The target is an Impact N-terminal domain-containing protein from an unclassified Rhodococcus, possibly just one domain of it. Its site combines a largely hydrophobic patch of β-strands with neighboring helices and loops.

Target sequence: MPAGTDIVAETEVKHSRFIAVLRRVDRATEAQDFLDEQRRRYPDARHHCWAYIAGDEPSERAERAGDDGEPAGTAGVPMLQVMRTRDLVDVAVVVTRYFGGVKLGAGGLVRAYSGRWQRWSTRRHWSAANASSC

The binder is an 82-residue, three-helix minibinder with this starting sequence: NEDEEVRRMRDEFRSLIYRLARRESPKLLLIAVIIMYPVNSFVFRYFEESARSPEAREEIREDMREGLEALREFVRRVEAAQ

Structure prediction before any mutation:
Amino acid sequence: MPAGTDIVAETEVKHSRFIAVLRRVDRATEAQDFLDEQRRRYPDARHHCWAYIAGDEPSERAERAGDDGEPAGTAGVPMLQVMRTRDLVDVAVVVTRYFGGVKLGAGGLVRAYSGRWQRWSTRRHWSAANASSC
Amino acid sequence: NEDEEVRRMRDEFRSLIYRLARRESPKLLLIAVIIMYPVNSFVFRYFEESARSPEAREEIREDMREGLEALREFVRRVEAAQ
Repeated sequence: MPAGTDIVAETEVKHSRFIAVLRRVDRATEAQDFLDEQRRRYPDARHHCWAYIAGDEPSERAERAGDDGEPAGTAGVPMLQVMRTRDLVDVAVVVTRYFGGVKLGAGGLVRAYSGRWQRWSTRRHWSAANASSC
Repeated sequence: NEDEEVRRMRDEFRSLIYRLARRESPKLLLIAVIIMYPVNSFVFRYFEESARSPEAREEIREDMREGLEALREFVRRVEAAQ
């Protein structure tokens, strides 16, 4: 499998930063290495929720998810279920969050992405909070 | 157990996220993921673990309702645009 380029989405909503990274991986060991890279790249974050589907042959395909300190089944398993709704195999996703100390509301989070998704959807890397990213 | 509306809102929230992710867009998949984790960790968990007073719990329910309304609208627009 050719190595893929990471697809990155990040946003900053008052005192919180969210970074989601999707990478193509051929095997579970590559997915684990990817998770370790994200932990080293963002060491200040307490949680790196993750999921992957990796393996070219159906008999060797692994599907895994992790909540990284969240209650079991509340983050990683839903992420994996989301990934299963597509014909994407050999992918891993990690979501990293920096906690900023101000409670983030569900409405504010959803509106931050829904208001800008079409501009973001045409880019490989998107920073929703950064108009000066050029 | 103690708040049937919140349970219904959690179930609907998950259903709408899955509808977003079914679109043929890897970036909508990523958006679905980056919404799912924070909402589960910082809205639903906060409601269960920290909110004690009826006033605080009602404020969080209102935030959940706003989040669902925004997500319903988002999903409708995405589905209509295909």

Each design alters the template, meaning the best binder so far. All structures and outcomes here express a prediction model's assessment of the interface, and none was measured in a laboratory. Residues belong to the binder unless identified as the target's.

## Design 1

Problem: What does phenylalanine in place of Tyr18, in helix 1, do?

Solution: The substitution is predicted to be tolerated, and the template stays. Tyrosine rests against target Gln81 and Val82, phenylalanine against target Val82 and Thr85. Both rings reach the same valine, suggesting that the hydroxyl is dispensable.

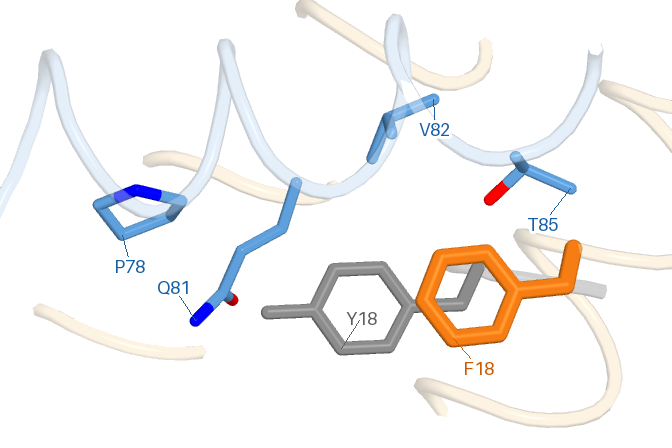
Phenylalanine (orange) in place of Tyr18 (gray), with target Gln81, Val82 and Thr85 (blue). Each close-up shows one of several predicted models, with close polar atoms joined by dashes; some don't hold up in repeat predictions, and the text doesn't count them.

## Design 2

Problem: How does arginine in place of Lys27, early in helix 2, fare?

Solution: It ranks about level and is not adopted. Lysine touches target Ile7 and Trp120, while arginine keeps only the tryptophan. Both are long and positively charged, which may make them interchangeable here.

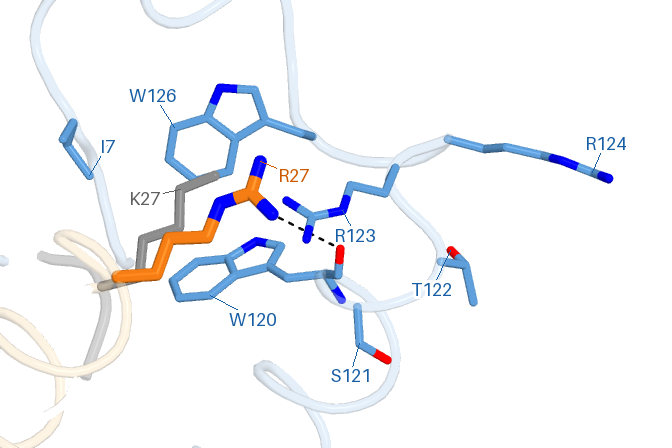
Arginine in place of Lys27, with target Ile7 and Trp120.

## Design 3

Problem: What follows from arginine in place of Ala21, in helix 1?

Solution: The design ranks far lower. Alanine just grazes target Val82, Thr85 and Arg86, and with arginine the binder cannot be placed reliably. A long, positive side chain may crowd this spot or repel the target's arginine.

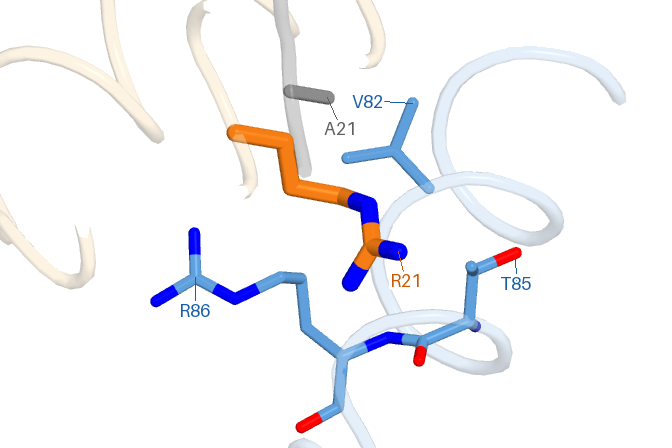
Arginine in place of Ala21, with target Val82, Thr85 and Arg86.

## Design 4

Problem: How does valine in place of Ile35, in helix 2, compare?

Solution: It underperforms in silico. Isoleucine lies against target Val110 and Tyr113, whereas the variant's placement is uncertain. Valine is one carbon smaller and may fall short of this hydrophobic surface.

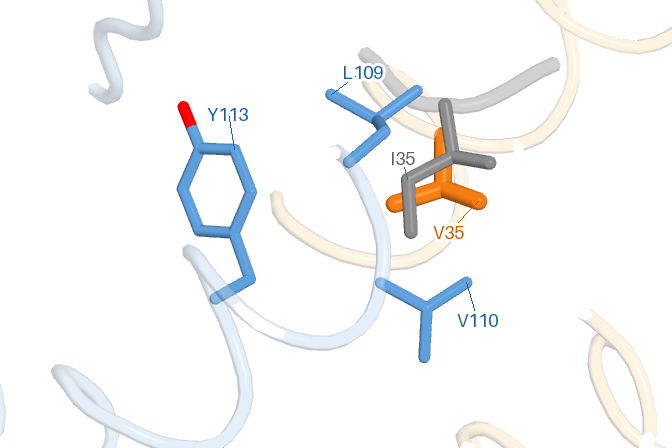
Valine in place of Ile35, with target Leu109, Val110 and Tyr113.

## Design 5

Problem: What happens with leucine in place of Ala21 and, in helix 3, threonine in place of Phe74?

Solution: The pair comes out behind in the prediction, with no dependable arrangement of the complex. Phe74 covers target Ser114 and Trp117, and small, polar threonine probably cannot replace its ring. Leucine may also be too bulky at position 21, but the effects cannot be separated.

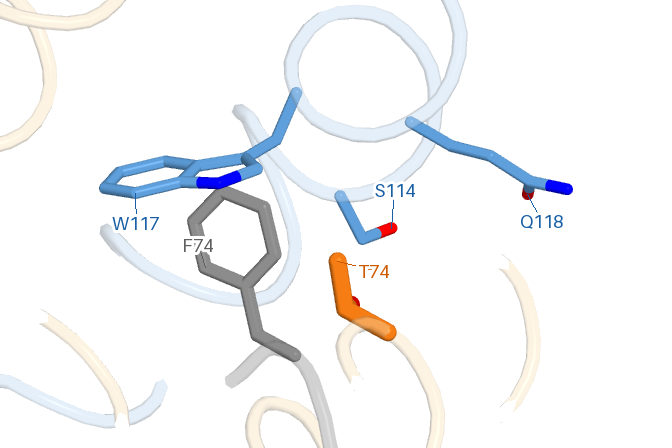
Threonine in place of Phe74, with target Ser114, Trp117 and Gln118.

## Design 6

Problem: Where does methionine in place of Leu30, in helix 2, rank?

Solution: It ranks lower. Leucine nestles among target Ile7, Ala9, Ala20 and Leu22 on the strands, while the variant gives no trustworthy contacts. Methionine is also hydrophobic, so its flexible, unbranched shape may be the difficulty.

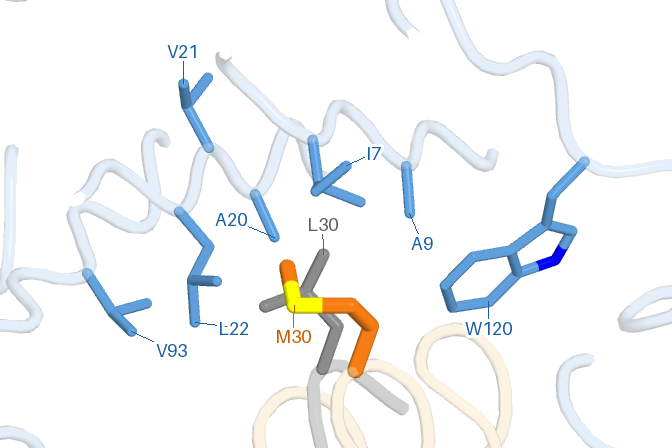
Methionine in place of Leu30, with target Ile7, Ala9, Ala20 and Leu22.

## Design 7

Problem: What comes of tyrosine in place of Ala32, in helix 2, with tryptophan in place of Ala70, in helix 3?

Solution: The combination is predicted to be severely damaging. Ala32 skims target Val82, and Ala70 sits against target Val110 and Arg111. The variant has no convincing docked position, perhaps because one or both large rings hold the helices off the target.

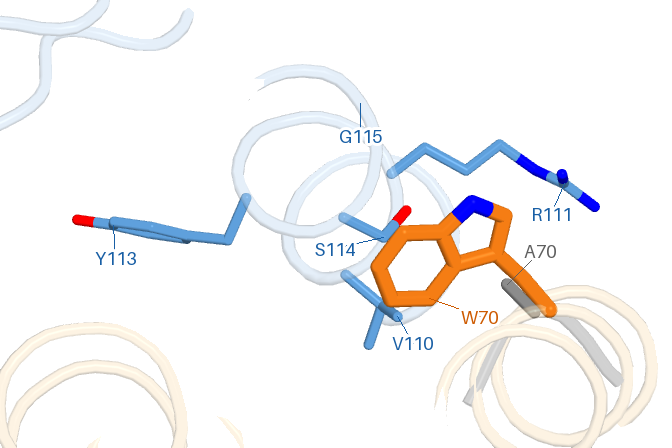
Tryptophan in place of Ala70, overlaid on the template's pose, with target Val110, Arg111 and Ser114.

## Design 8

Problem: What is the effect of isoleucine in place of Leu29, in helix 2?

Solution: The modelled interface deteriorates. Leucine spans target Leu22 and Val82, but with its isomer the binder's position becomes unclear. Branching nearer the backbone may spoil the fit, and it generally suits helices less well.

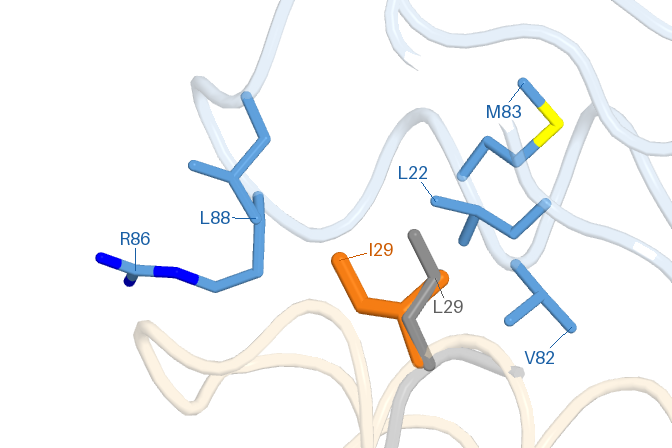
Isoleucine in place of Leu29, with target Leu22 and Val82.

## Design 9

Problem: How does helix 2 respond to arginine in place of Lys27 together with valine in place of Pro38?

Solution: This design ranks far higher, and both substitutions enter the template. Arg27 again keeps target Trp120 and loses target Ile7. Val38 retains proline's contacts with target Phe18 and Leu109 and adds target Leu104.

Since arginine alone made little difference, valine probably drives the gain. Besides offering hydrophobic surface, it restores the backbone hydrogen bond donor that proline lacks, which may steady the helix.

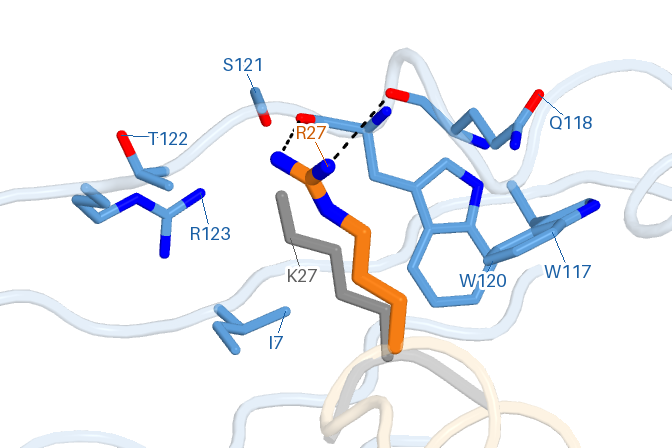
Arginine in place of Lys27, with target Ile7, Trp117 and Trp120.

## Design 10

Problem: What about leucine in place of Arg45, in helix 2, and tryptophan in place of Gly67, in helix 3?

Solution: Together they underperform in silico. Arg45 only brushes target Val102, and leucine finds no lasting partner. Gly67 lies lightly against target Ala106, Gly107 and Val110, whereas tryptophan meets target Val13 in a shifted pose. Ile35 also loses target Val110, so the added bulk plausibly displaces the binder.

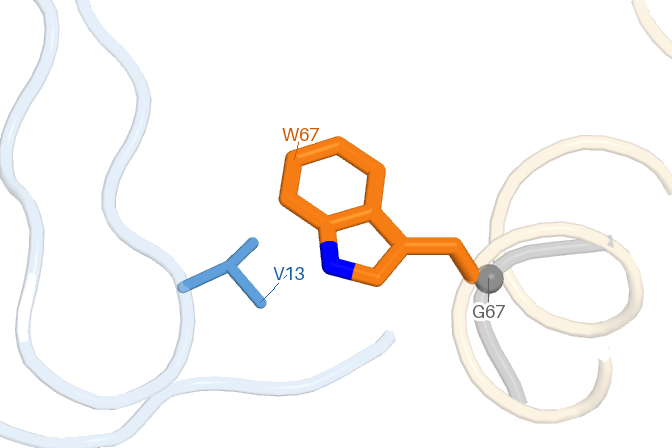
Tryptophan in place of Gly67, with target Val13 and the old binder superimposed on the new pose.

## Design 11

Problem: How do histidine in place of Tyr18 and, in helix 3, leucine in place of Glu59 fare?

Solution: They come out about even in the prediction, leaving the template unchanged. Tyr18 touches target Val82 and Thr85; histidine keeps only the threonine and hydrogen-bonds to it. Glu59 meets target Lys103, while leucine has no consistent contact. Either these contacts matter little or the changes offset each other.

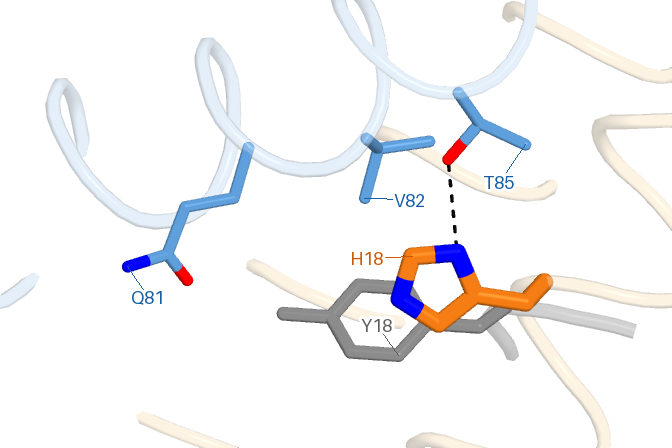
Histidine in place of Tyr18, with target Gln81, Val82 and Thr85.

## Design 12

Problem: What does leucine in place of Pro26, near the start of helix 2, do?

Solution: The modelled interface improves, and this becomes the template. Both residues contact target Ile7, so the visible gains lie nearby. Glu24 forms a backbone hydrogen bond with target Arg86, Arg27 bonds to the backbone of target Val8, and Leu30 reaches target Val21. Replacing the rigid proline may let this end of the helix settle onto the strands.

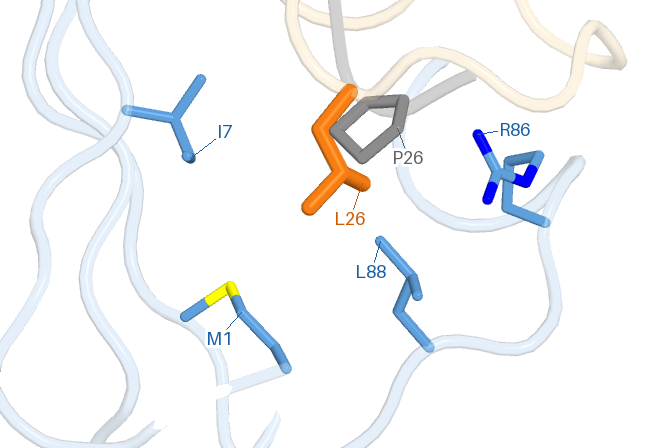
Leucine in place of Pro26, with target Ile7, Arg86 and Leu88.

## Design 13

Problem: What results from isoleucine in place of Glu24, in the loop before helix 2, with alanine in place of Glu66, in helix 3?

Solution: The design falls far behind in the prediction. Position 24 keeps its backbone bond with target Arg86, and position 66 still grazes target Gly107, so the direct contacts do not explain it. Elsewhere, Arg27 loses its bond to target Val8 and Leu30 loses target Ala20 and Val21, hinting at an indirect effect.

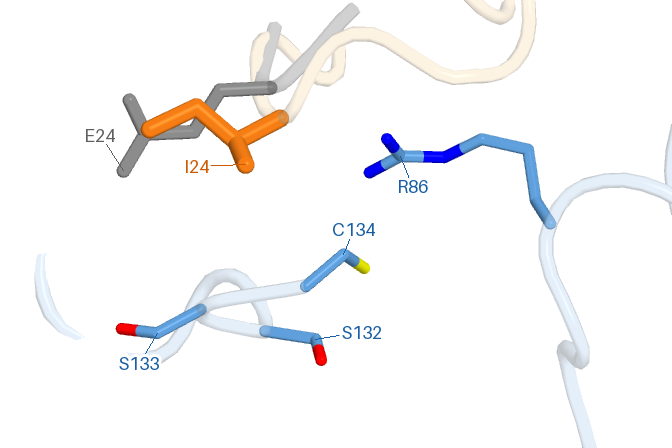
Isoleucine in place of Glu24, with target Arg86.

## Design 14

Problem: How does serine in place of Asn40, in helix 2, compare?

Solution: It is predicted to be advantageous and joins the template. Both side chains rest on target Pro78. Ile34 gains target Ala9 and Phe42 gains target Ala106, although Ile31 loses target Trp120. The smaller serine may allow the helix to seat more comfortably.

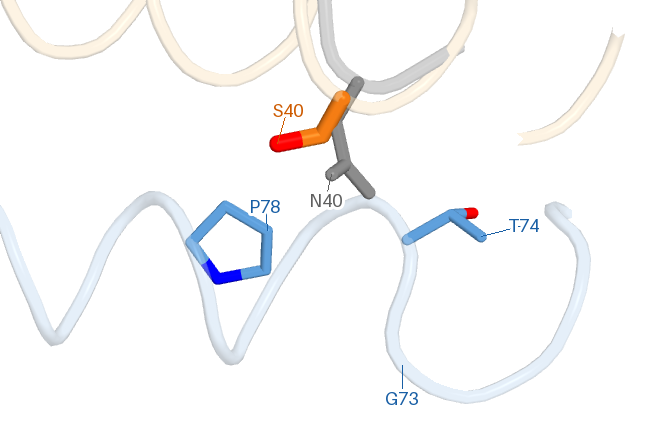
Serine in place of Asn40, with target Gly73, Thr74 and Pro78.

## Design 15

Problem: Where does arginine in place of Tyr37, midway along helix 2, rank?

Solution: It ranks below the template. Tyrosine fits among target Phe18, Cys49, Glu70, Ala75, Val95 and Arg97, hydrogen-bonding to the glutamate. Arginine forms a salt bridge with that glutamate and touches target Ala75 and Met79, but brings its charge close to target Arg97. Repulsion and lost ring packing probably outweigh the bridge.

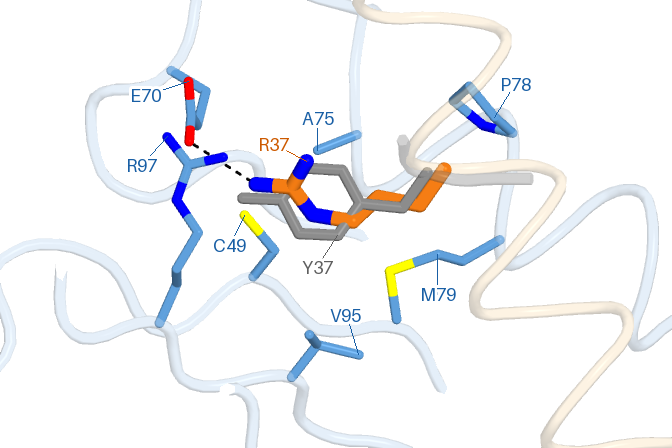
Arginine in place of Tyr37, with target Glu70, Ala75, Met79 and Arg97.

## Design 16

Problem: What happens with tyrosine in place of Leu29 and aspartate in place of Arg45, both in helix 2?

Solution: The pair underperforms by a wide margin in silico. Tyrosine keeps leucine's contacts with target Val82 and Arg86, adds target Met83 and Leu88, and bonds to the methionine's backbone. Aspartate forms a salt bridge with target Lys103, where Arg45 had no stable partner. These gains do not explain the outcome, though losses elsewhere may contribute: Ile34 leaves target Ala9, and Arg77 loses its hydrogen bond to target Gln118.

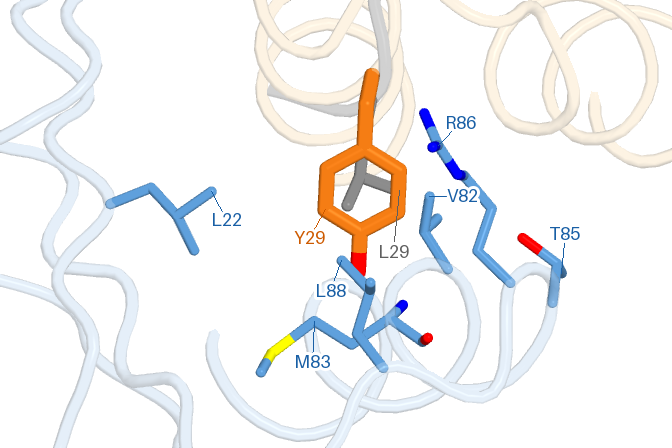
Tyrosine in place of Leu29, with target Val82, Met83, Arg86 and Leu88.

## What the predictions favor

Design 14 is the best overall and ranks far higher than the start, with a confidently predicted interface. It carries leucine in place of Pro26, arginine in place of Lys27, valine in place of Pro38 and serine in place of Asn40.

Its sequence: NEDEEVRRMRDEFRSLIYRLARRESLRLLLIAVIIMYVVSSFVFRYFEESARSPEAREEIREDMREGLEALREFVRRVEAAQ

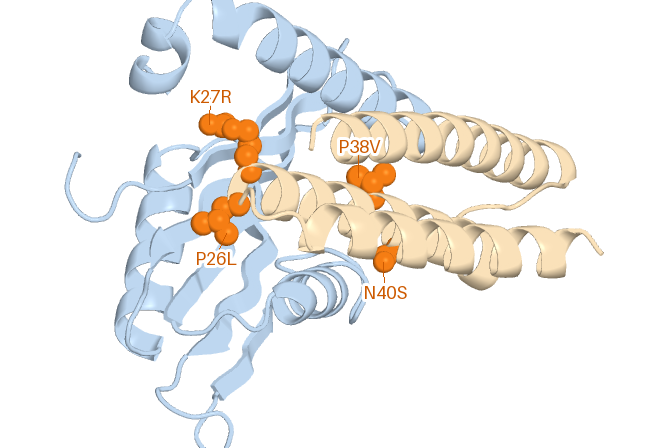
The final complex, with the target pale blue, the binder pale orange and the substituted side chains as orange spheres.

The predictions favor a hydrophobic face on helix 2 with closely matched shapes: leucine at 29 beside target Val82, leucine at 30 on the strands, isoleucine at 35 against target Val110, and tyrosine at 37 reaching target Glu70. They prefer aliphatic residues to proline at 26 and 38, and a small serine at 40. On the flanks, Phe74 covers target Trp117, while position 18 accepts several kinds of ring.

They argue against arginine at 21 or 37. Less certainly, because these substitutions came in pairs, they disfavor bulk at 21, 32, 67 and 70, losing the ring at 74, and replacing both Glu24 and Glu66 with nonpolar residues. A new salt bridge appears to be a poor trade when existing packing is lost.